# Substitutions in a minibinder against a Hint domain-containing protein

The surface covered by the binder combined exposed strand backbone, a cluster of aliphatic and aromatic side chains, and an acidic patch in and beside a short helix. It belonged to a Hedgehog/Intein (Hint) domain-containing protein from Alphaproteobacteria.

Target sequence: MSCDLNNLSVLAYANGFTLWHYTTEDVDTDVDDADYFLDARDLLKVGDMILANTETAEASPKGGIFRVLAVSDTSVDVSNMTAVGATNT

Starting minibinder, 91 residues: SMIELIIDKIIEIAKKAGLSKKVRDFIIKQLEEMKANSRRTSPNALAGMLKGILQIVKMMLKKVSKKDKKTIRKKKKLINMIEYLISYLQN

This is the structural model for those sequences.
């Protein structure tokens, strides 16, 4: 699994960090694999935050936030997704 | 509009700035989307998006060999024009 750069967008830059949005049909646990965002290694910076909509084709799509933890020539390490809106009673 | 004309100039400079294909295509796509939505997007929001693009170009400039003065000049031209539009939007 790898990212689709057409689905990655800059939302804003402030205070030394870029805020991004990413959308995908892929599962959030595939998105946090170290090679998933490799094609974005020249775009993403350590500390950036990525608002995400994952599993967008599923009956119960997910939303959340990833944080960029490390960037190298061979990997982009992002956090596990912090879920947003996971409960609705 | 003046914003759209300036974005077009930034796109043309970006095509010649010695960026890798992936970075260039990303930046141009972002700029084209900004142009298409510029009449429905606040100046502050456009400026924020441009500041993010600006950081990408600055990161790419840091990777250029100091001996490659032509590529440095091209990337600085891109930076200057992006900064011009940001200033335009915030005045």
């Amino acid at each position: 699994m790898s990212c689709d750069l057409n689905n990655l967008s800059v939302l804003a830059y402030a205070n030394g960090f870029t805020l991004w949005h990413y959308t995908t049909e892929d599962v959030d646990t595939d998105v946090d694999d170290a090679d998933y965002f490799l094609d974005a290694r020249d775009l993403l910076k350590v500390g950036d935050m990525i608002l995400a909509n994952t599993e967008t084709a599923e009956a119960s799509p997910k939303g959340g936030i990833f944080r960029v933890l490390a960037v190298s020539d061979t990997s982009v390490d992002v956090s596990n997704m912090t879920a947003v809106g996971a409960t609705n009673t | 509009s003046m914003i759209e004309l300036i974005i077009d100039k930034i796109i043309e400079i970006a095509k010649k700035a010695g960026l890798s294909k992936k970075v260039r295509d990303f930046i141009i796509k972002q700029l084209e989307e900004m142009k298409a939505n510029s009449r429905r997007t606040s100046p502050n929001a456009l400026a924020g998006m441009l500041k993010g693009i600006l950081q990408i170009v600055k990161m790419m400039l840091k990777k250029v060999s100091k001996k490659d003065k032509k590529t440095i000049r091209k990337k600085k031209k891109l930076i200057n024009m992006i900064e011009y539009l940001i200033s335009y939007l915030q005045n």

The binder met this surface with its second and third helices. From helix 2, Phe26 lay against the target's Leu8, Val10, Trp20 and Leu43, while Lys22 paired with target Asp39. From helix 3, Gly48 made a backbone-to-backbone hydrogen bond with target Tyr13.

All structures here were computer models, and all effects on binding were predicted from them rather than measured. Each mutant was made from, and compared with, the best design so far, called the baseline.

## 1. Lysine 63 to glutamate

Compared with the baseline, the binder carrying lysine 63 to glutamate showed a predicted loss of affinity. Lys63, in helix 3, had formed a salt bridge with target Asp42, whereas glutamate found no lasting partner. Reversing the charge probably removed a useful attraction to the acidic patch, and the starting design remained the baseline.

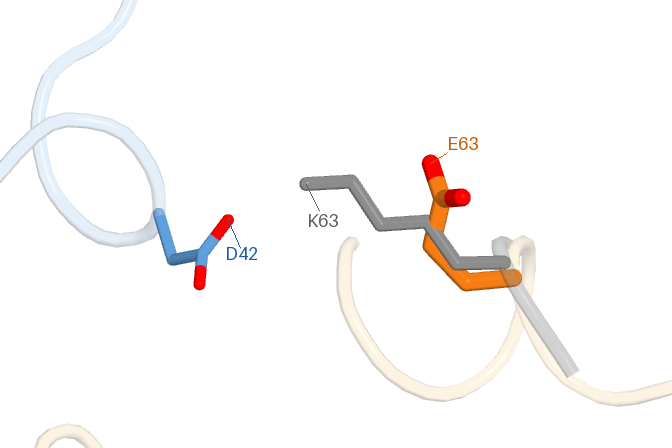
Lysine 63 to glutamate near target Asp42, with the old side chain in gray, the new one in orange and the target in blue. The close-ups each come from a single predicted structure, whose polar contacts are dashed; the text goes by what most predictions agree on, which may be fewer bonds.

## 2. Glutamine 30 to glutamate

The glutamine 30 to glutamate mutant was predicted to be far better able to bind the target. Gln30, in helix 2, had rested on target Val10 and hydrogen-bonded to its backbone. Glutamate kept that bond, leaned on target Ser9 instead, and hydrogen-bonded to the serine as well. The two side chains are similar in size, but both terminal oxygens of a carboxylate accept hydrogen bonds, which plausibly suited the neighboring donors on this strand. This mutant became the baseline.

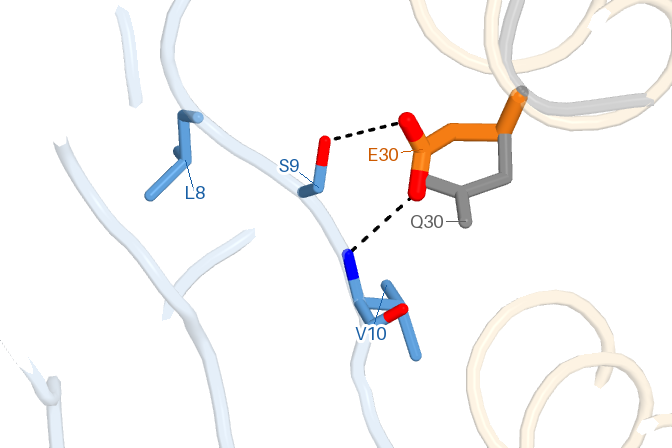
Glutamine 30 to glutamate, with target Leu8, Ser9 and Val10.

## 3. Valine 23 to isoleucine

The valine 23 to isoleucine substitution reduced the computed affinity. Either residue at this helix 2 position sat against target Asp42 and Leu43, so the contacts did not explain the loss. The extra carbon may have fitted less comfortably, and valine was kept.

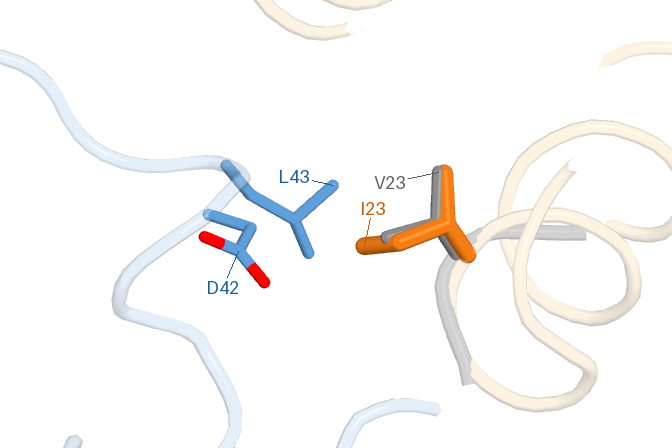
Valine 23 to isoleucine beside target Asp42 and Leu43.

## 4. Lysine 29 to arginine

With lysine 29 to arginine on the binder, modelled affinity fell far below the baseline. Lys29, in helix 2, had touched target Asn6 and hydrogen-bonded to the backbone of Leu8. Arginine added bonds to the backbone of target Leu5 and Asn6, but binder Phe26 lost contact with Leu8. The extra hydrogen bonds may have come at the price of more valuable nonpolar packing.

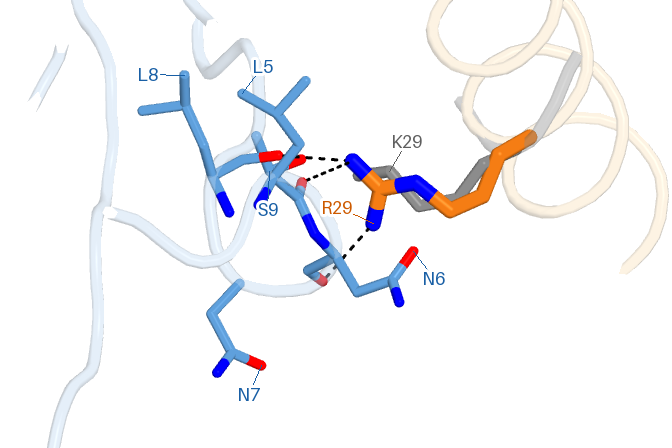
Lysine 29 to arginine along the target segment from Leu5 to Ser9.

## 5. Glutamine 55 to leucine

Modelling glutamine 55 to leucine suggested much poorer binding. Both side chains reached from helix 3 to target Tyr13, leaving no change in contacts to account for the drop. Having an aromatic neighbor was evidently not enough to make a more hydrophobic residue preferable.

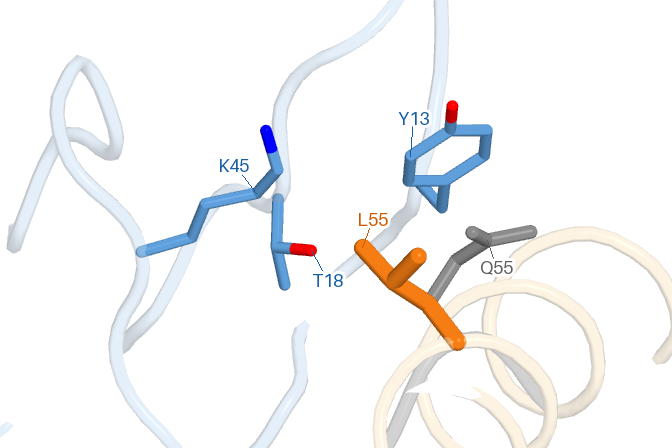
Glutamine 55 to leucine, with target Tyr13, Thr18 and Lys45.

## 6. Phenylalanine 26 to leucine

Against the baseline, the binder carrying phenylalanine 26 to leucine showed a large loss of predicted affinity. The ring had spanned target Leu8, Val10, Trp20 and Leu43. With leucine, the binder could not be placed reliably on the target, so its contacts were unknown. A smaller, branched side chain probably could not cover the same broad hydrophobic patch.

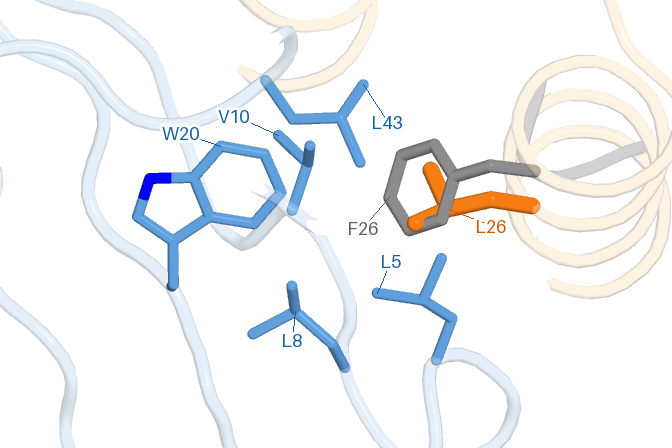
Phenylalanine 26 to leucine among target Leu5, Leu8, Val10, Trp20 and Leu43.

## 7. Lysine 51 to proline

The lysine 51 to proline substitution was expected to leave the binder far less able to bind. Lys51 had lain against target Tyr13, and the mutant gave no trustworthy bound arrangement. Proline lacks the amide hydrogen used in helical hydrogen bonding, so it may have distorted helix 3 near the point where binder Gly48 met the target backbone.

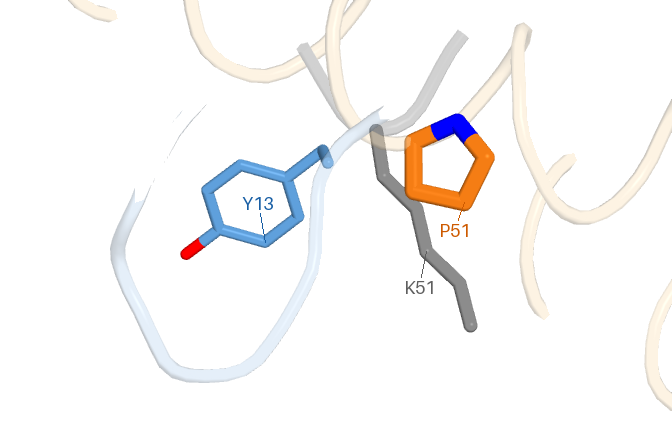
Lysine 51 to proline beside target Tyr13.

## 8. Lysine 51 to tyrosine

Changing lysine 51 to tyrosine lowered the predicted affinity. Tyrosine preserved the contact with target Tyr13, and the penalty was smaller than for proline, but the contacts offered no clear cause for it. Lysine's flexible chain may have settled against the target ring better than either replacement, and it stayed in the baseline.

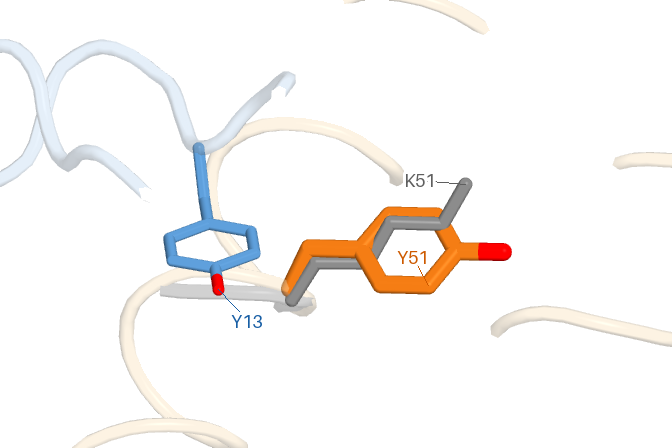
Lysine 51 to tyrosine next to target Tyr13.

## 9. Glycine 52 to phenylalanine

With glycine 52 to phenylalanine, computed affinity decreased sharply relative to the baseline. Gly52, in helix 3, had only grazed target Val10, Tyr13 and Thr18. The new ring pressed against these and Trp20, but binder Glu30 lost its hydrogen bond and packing with target Ser9, and binder Phe26 came away from target Leu8. The added bulk likely wedged helix 2 out of position.

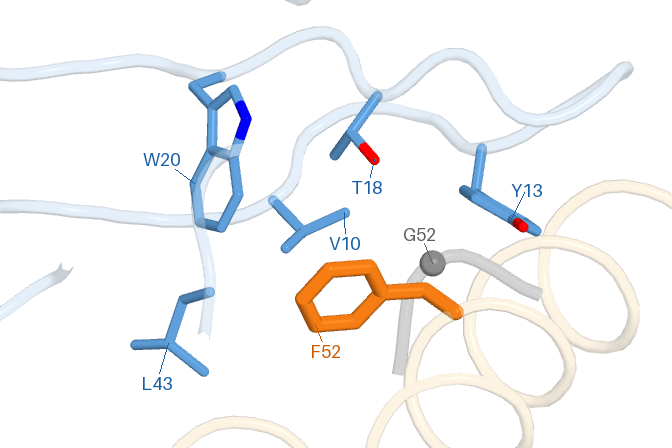
Glycine 52 to phenylalanine among target Val10, Tyr13, Thr18, Trp20 and Leu43.

## 10. Isoleucine 56 to methionine

The prediction for isoleucine 56 to methionine pointed to much weaker binding. Ile56, in helix 3, had rested on target Leu43. Methionine reached to Val10 and Trp20 instead, and binder Val23 lost touch with target Asp42. Since both side chains are nonpolar, the difference probably lay in their shape and reach.

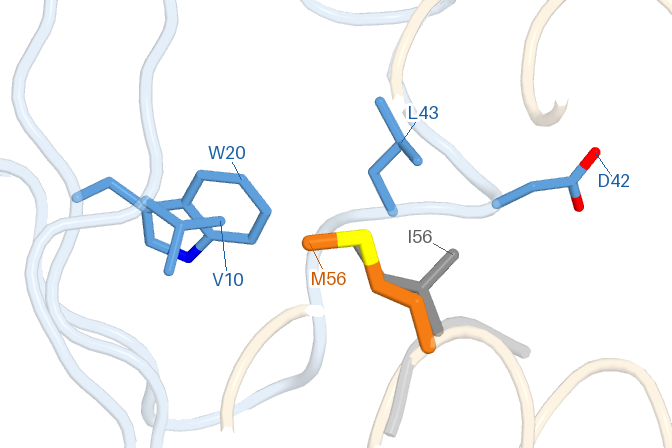
Isoleucine 56 to methionine, with target Val10, Trp20, Asp42 and Leu43.

## 11. Valine 23 to glutamate

Relative to the baseline, the valine 23 to glutamate mutant showed a steep loss of modelled affinity. Valine's packing against target Asp42 and Leu43 gave way to a negative charge close to Asp42. Binder Ile56 gained contact with target Trp20, but Phe26 lost target Leu8 and Val10, and Met60 lost target Asp42. Charge repulsion probably unsettled the surrounding interface. Together with the isoleucine result, this suggested a site suited to a small nonpolar residue.

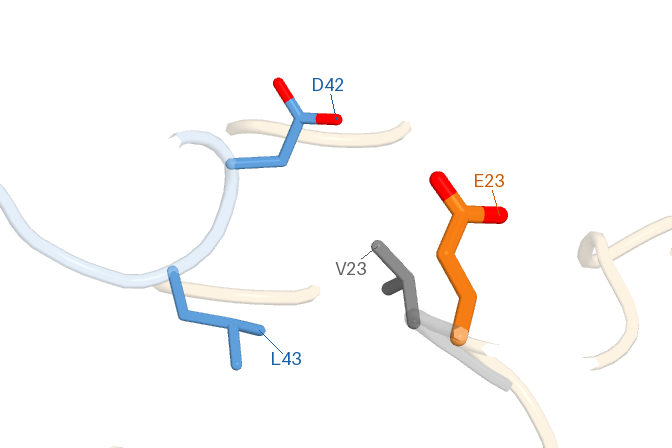
Valine 23 to glutamate beside target Asp42 and Leu43.

## 12. Glutamate 30 to leucine

The glutamate 30 to leucine mutant was predicted to be much less able to bind. Leucine touched target Ser9 and Val10, but its side chain could not reproduce glutamate's hydrogen bonds to them. Binder Val23 also parted from target Asp42, and binder Phe26 from target Val10. Packing alone seemed a poor substitute for polar pairing on this strand.

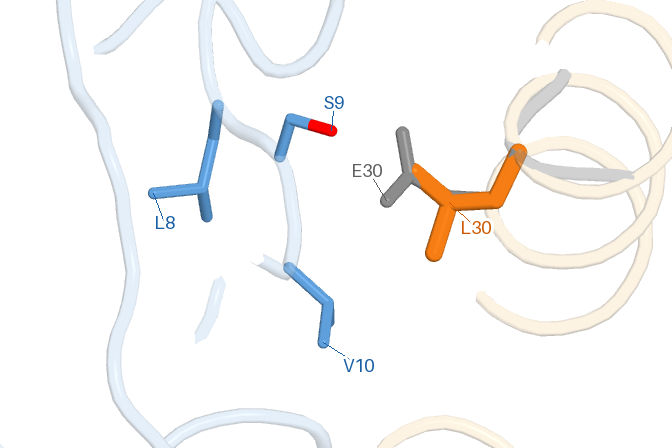
Glutamate 30 to leucine, with target Leu8, Ser9 and Val10.

## 13. Glutamate 30 to threonine and isoleucine 56 to leucine

Together, glutamate 30 to threonine and isoleucine 56 to leucine greatly reduced the computed affinity. The shorter Thr30 made no persistent contact, giving up the bonds to target Ser9 and Val10. Leu56 still met target Leu43, while binder Met60 lost contact with target Asp42. The missing hydrogen bonds were a plausible cause, but neither substitution was tried alone, so their effects could not be separated.

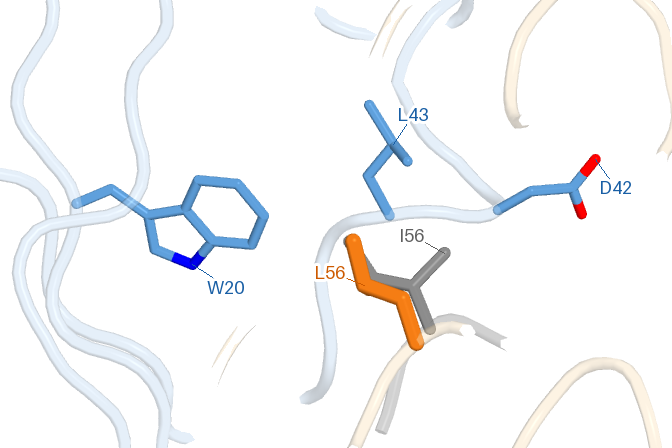
Isoleucine 56 to leucine near target Trp20, Asp42 and Leu43.

## 14. Glutamate 30 to tryptophan

With glutamate 30 to tryptophan on the binder, predicted affinity dropped far below the baseline. No dependable model of the complex emerged. The bulky indole could not accept hydrogen bonds from target Ser9 and Val10 as a carboxylate could, and it may also have crowded the strand.

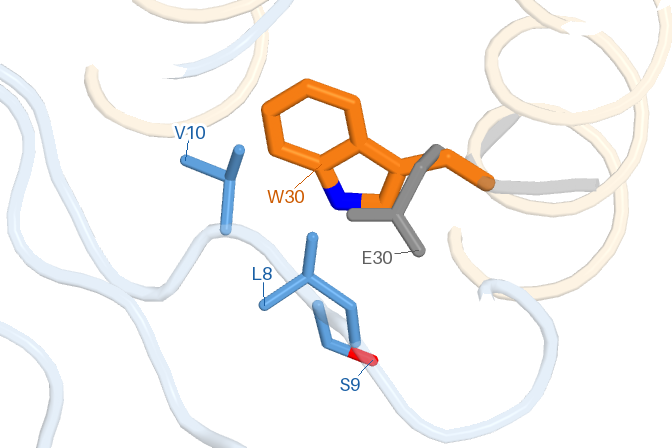
Glutamate 30 to tryptophan beside target Leu8, Ser9 and Val10.

## 15. Serine 20 to lysine

Modelling serine 20 to lysine suggested better binding. Ser20, in the loop before helix 2, had made no regular contact with the target. The longer, positively charged lysine reached target Asp42 and formed a salt bridge. It probably added attraction at the acidic patch without disturbing the existing packing. This mutant, carrying both Lys20 and Glu30, became the baseline.

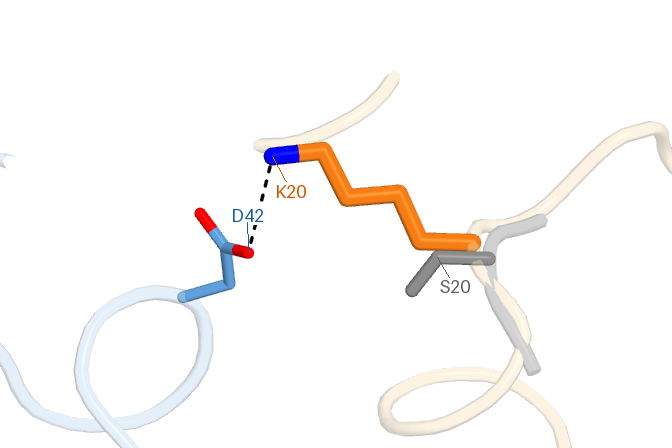
Serine 20 to lysine near target Asp42.

## 16. Glutamate 30 to glutamine

Compared with the new baseline, the binder carrying glutamate 30 to glutamine showed a large predicted loss of affinity. Restoring the original residue kept the bond to the backbone of target Val10 but gave up Ser9. Binder Lys29 also lost a hydrogen bond that it had made, in this baseline, to the backbone of target Leu5. The reversal mirrored mutant 2 and suggested that the carboxylate still mattered with Lys20 present.

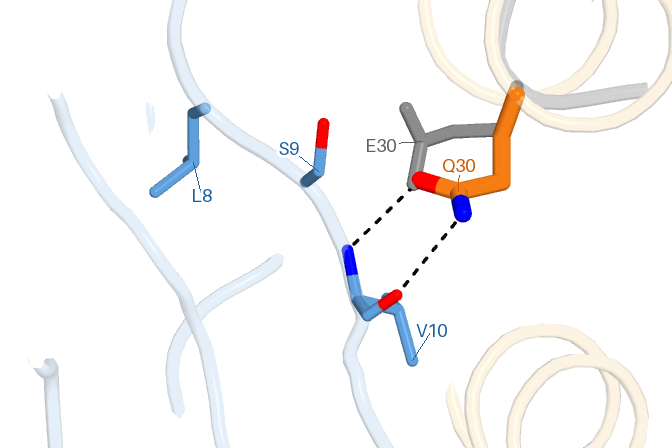
Glutamate 30 to glutamine, with target Leu8, Ser9 and Val10.

## 17. Lysine 21 to threonine and methionine 49 to lysine

The combination of lysine 21 to threonine and methionine 49 to lysine was expected to leave the binder better able to bind. Position 21, in helix 2, had no lasting target contact before or after. Met49, in helix 3, had only brushed target Val10, Leu11 and Ala12, whereas Lys49 lay against Val10 and hydrogen-bonded to its backbone and to target Ser9. Binder Lys29 lost its bond to the backbone of target Leu5.

The new bonds to the strand offered a reasonable explanation, although the gain could be assigned only to the pair. Both substitutions were carried into the baseline.

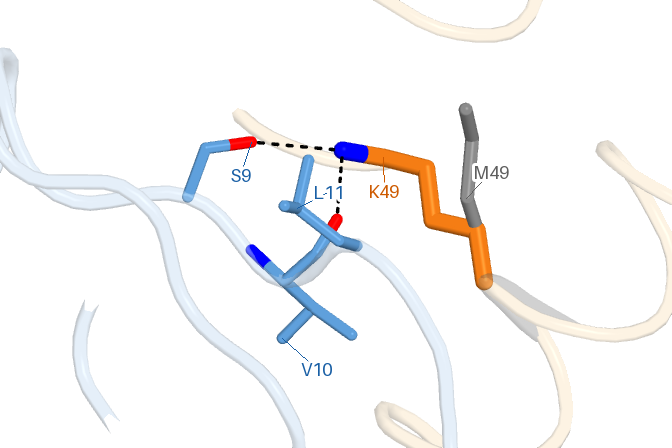
Methionine 49 to lysine along target Ser9, Val10 and Leu11.

## 18. Glutamate 30 to arginine

The glutamate 30 to arginine substitution strongly reduced the modelled affinity. Arginine bonded to the backbone of target Leu5 and Leu8 instead of engaging Ser9 and Val10. Binder Lys29 lost its own bond to Leu8, and binder Lys49 lost its bond to Ser9 and its packing against Val10. A long, positive hydrogen-bond donor probably competed with or repelled these lysines, besides leaving glutamate's role unfilled.

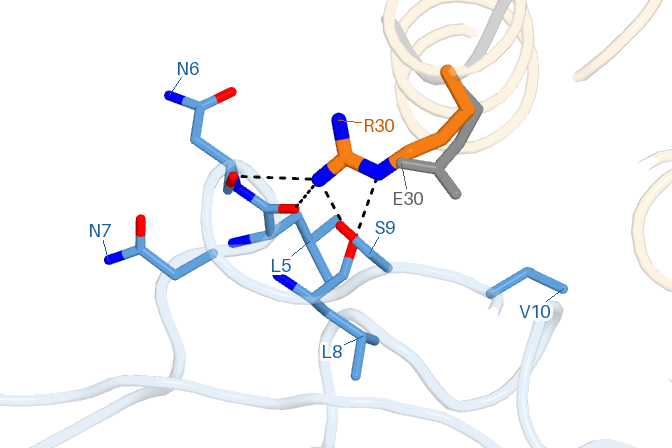
Glutamate 30 to arginine along the target segment from Leu5 to Val10.

## 19. Phenylalanine 26 to methionine and glutamate 33 to aspartate

With phenylalanine 26 to methionine and glutamate 33 to aspartate, both in helix 2, predicted affinity fell steeply from the baseline. Phe26 had covered the target's hydrophobic cluster, while Glu33 had only skimmed target Ser9. The mutant's placement was too uncertain to reveal new contacts. Harm from losing the ring would agree with mutant 6, but a contribution from Asp33 could not be excluded.

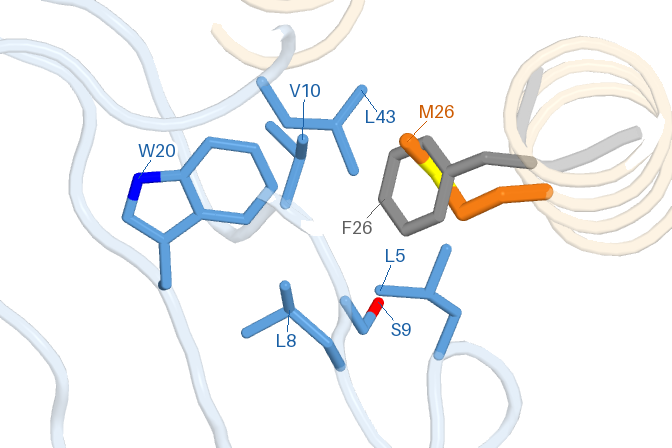
Phenylalanine 26 to methionine among target Leu5, Leu8, Ser9, Val10, Trp20 and Leu43.

## The resulting design

The best design was mutant 17, which carried serine 20 to lysine, lysine 21 to threonine, glutamine 30 to glutamate and methionine 49 to lysine. It was predicted to bind far better than the starting design, and its interface was modelled with confidence.

Final sequence: SMIELIIDKIIEIAKKAGLKTKVRDFIIKELEEMKANSRRTSPNALAGKLKGILQIVKMMLKKVSKKDKKTIRKKKKLINMIEYLISYLQN

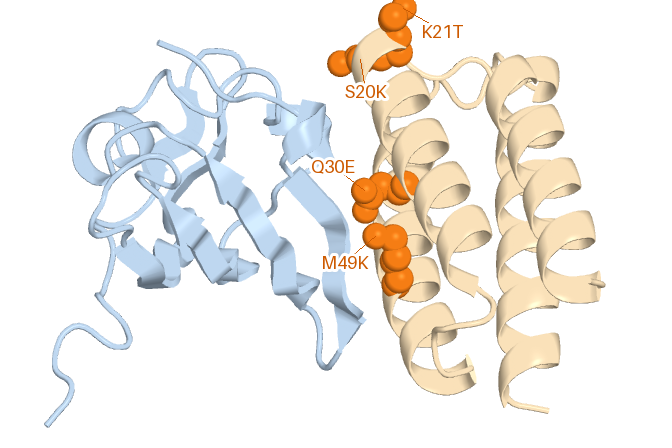
The whole final complex, with the target in pale blue, the binder in pale orange and the side chains that differ from the start as orange spheres.

## What this target wants from a binder

Along the target strand at Ser9 and Val10, the predictions favored well-placed polar groups. Glutamate at binder position 30 far outperformed glutamine, leucine, tryptophan and arginine. Lys49 supplied a donor to the same stretch, though it was tested only alongside Thr21.

Over the target's hydrophobic cluster, they favored an aromatic ring at binder position 26, compact valine at 23 and isoleucine at 56, with glycine leaving room at 52. Beside target Tyr13, binder Lys51 and Gln55 were preferred to the replacements tried, and Gly48 provided a backbone hydrogen bond. At the acidic patch, they favored lysines at binder positions 20 and 63, both paired with target Asp42. The salt bridge from binder Lys22 to target Asp39 persisted but was never tested.

The predictions argued against negative charge near target Asp42, proline at binder position 51, bulk at 52 and arginine at 29. The last two made new contacts while dislodging established ones, so a promising substitution is best judged by what happens across the whole interface.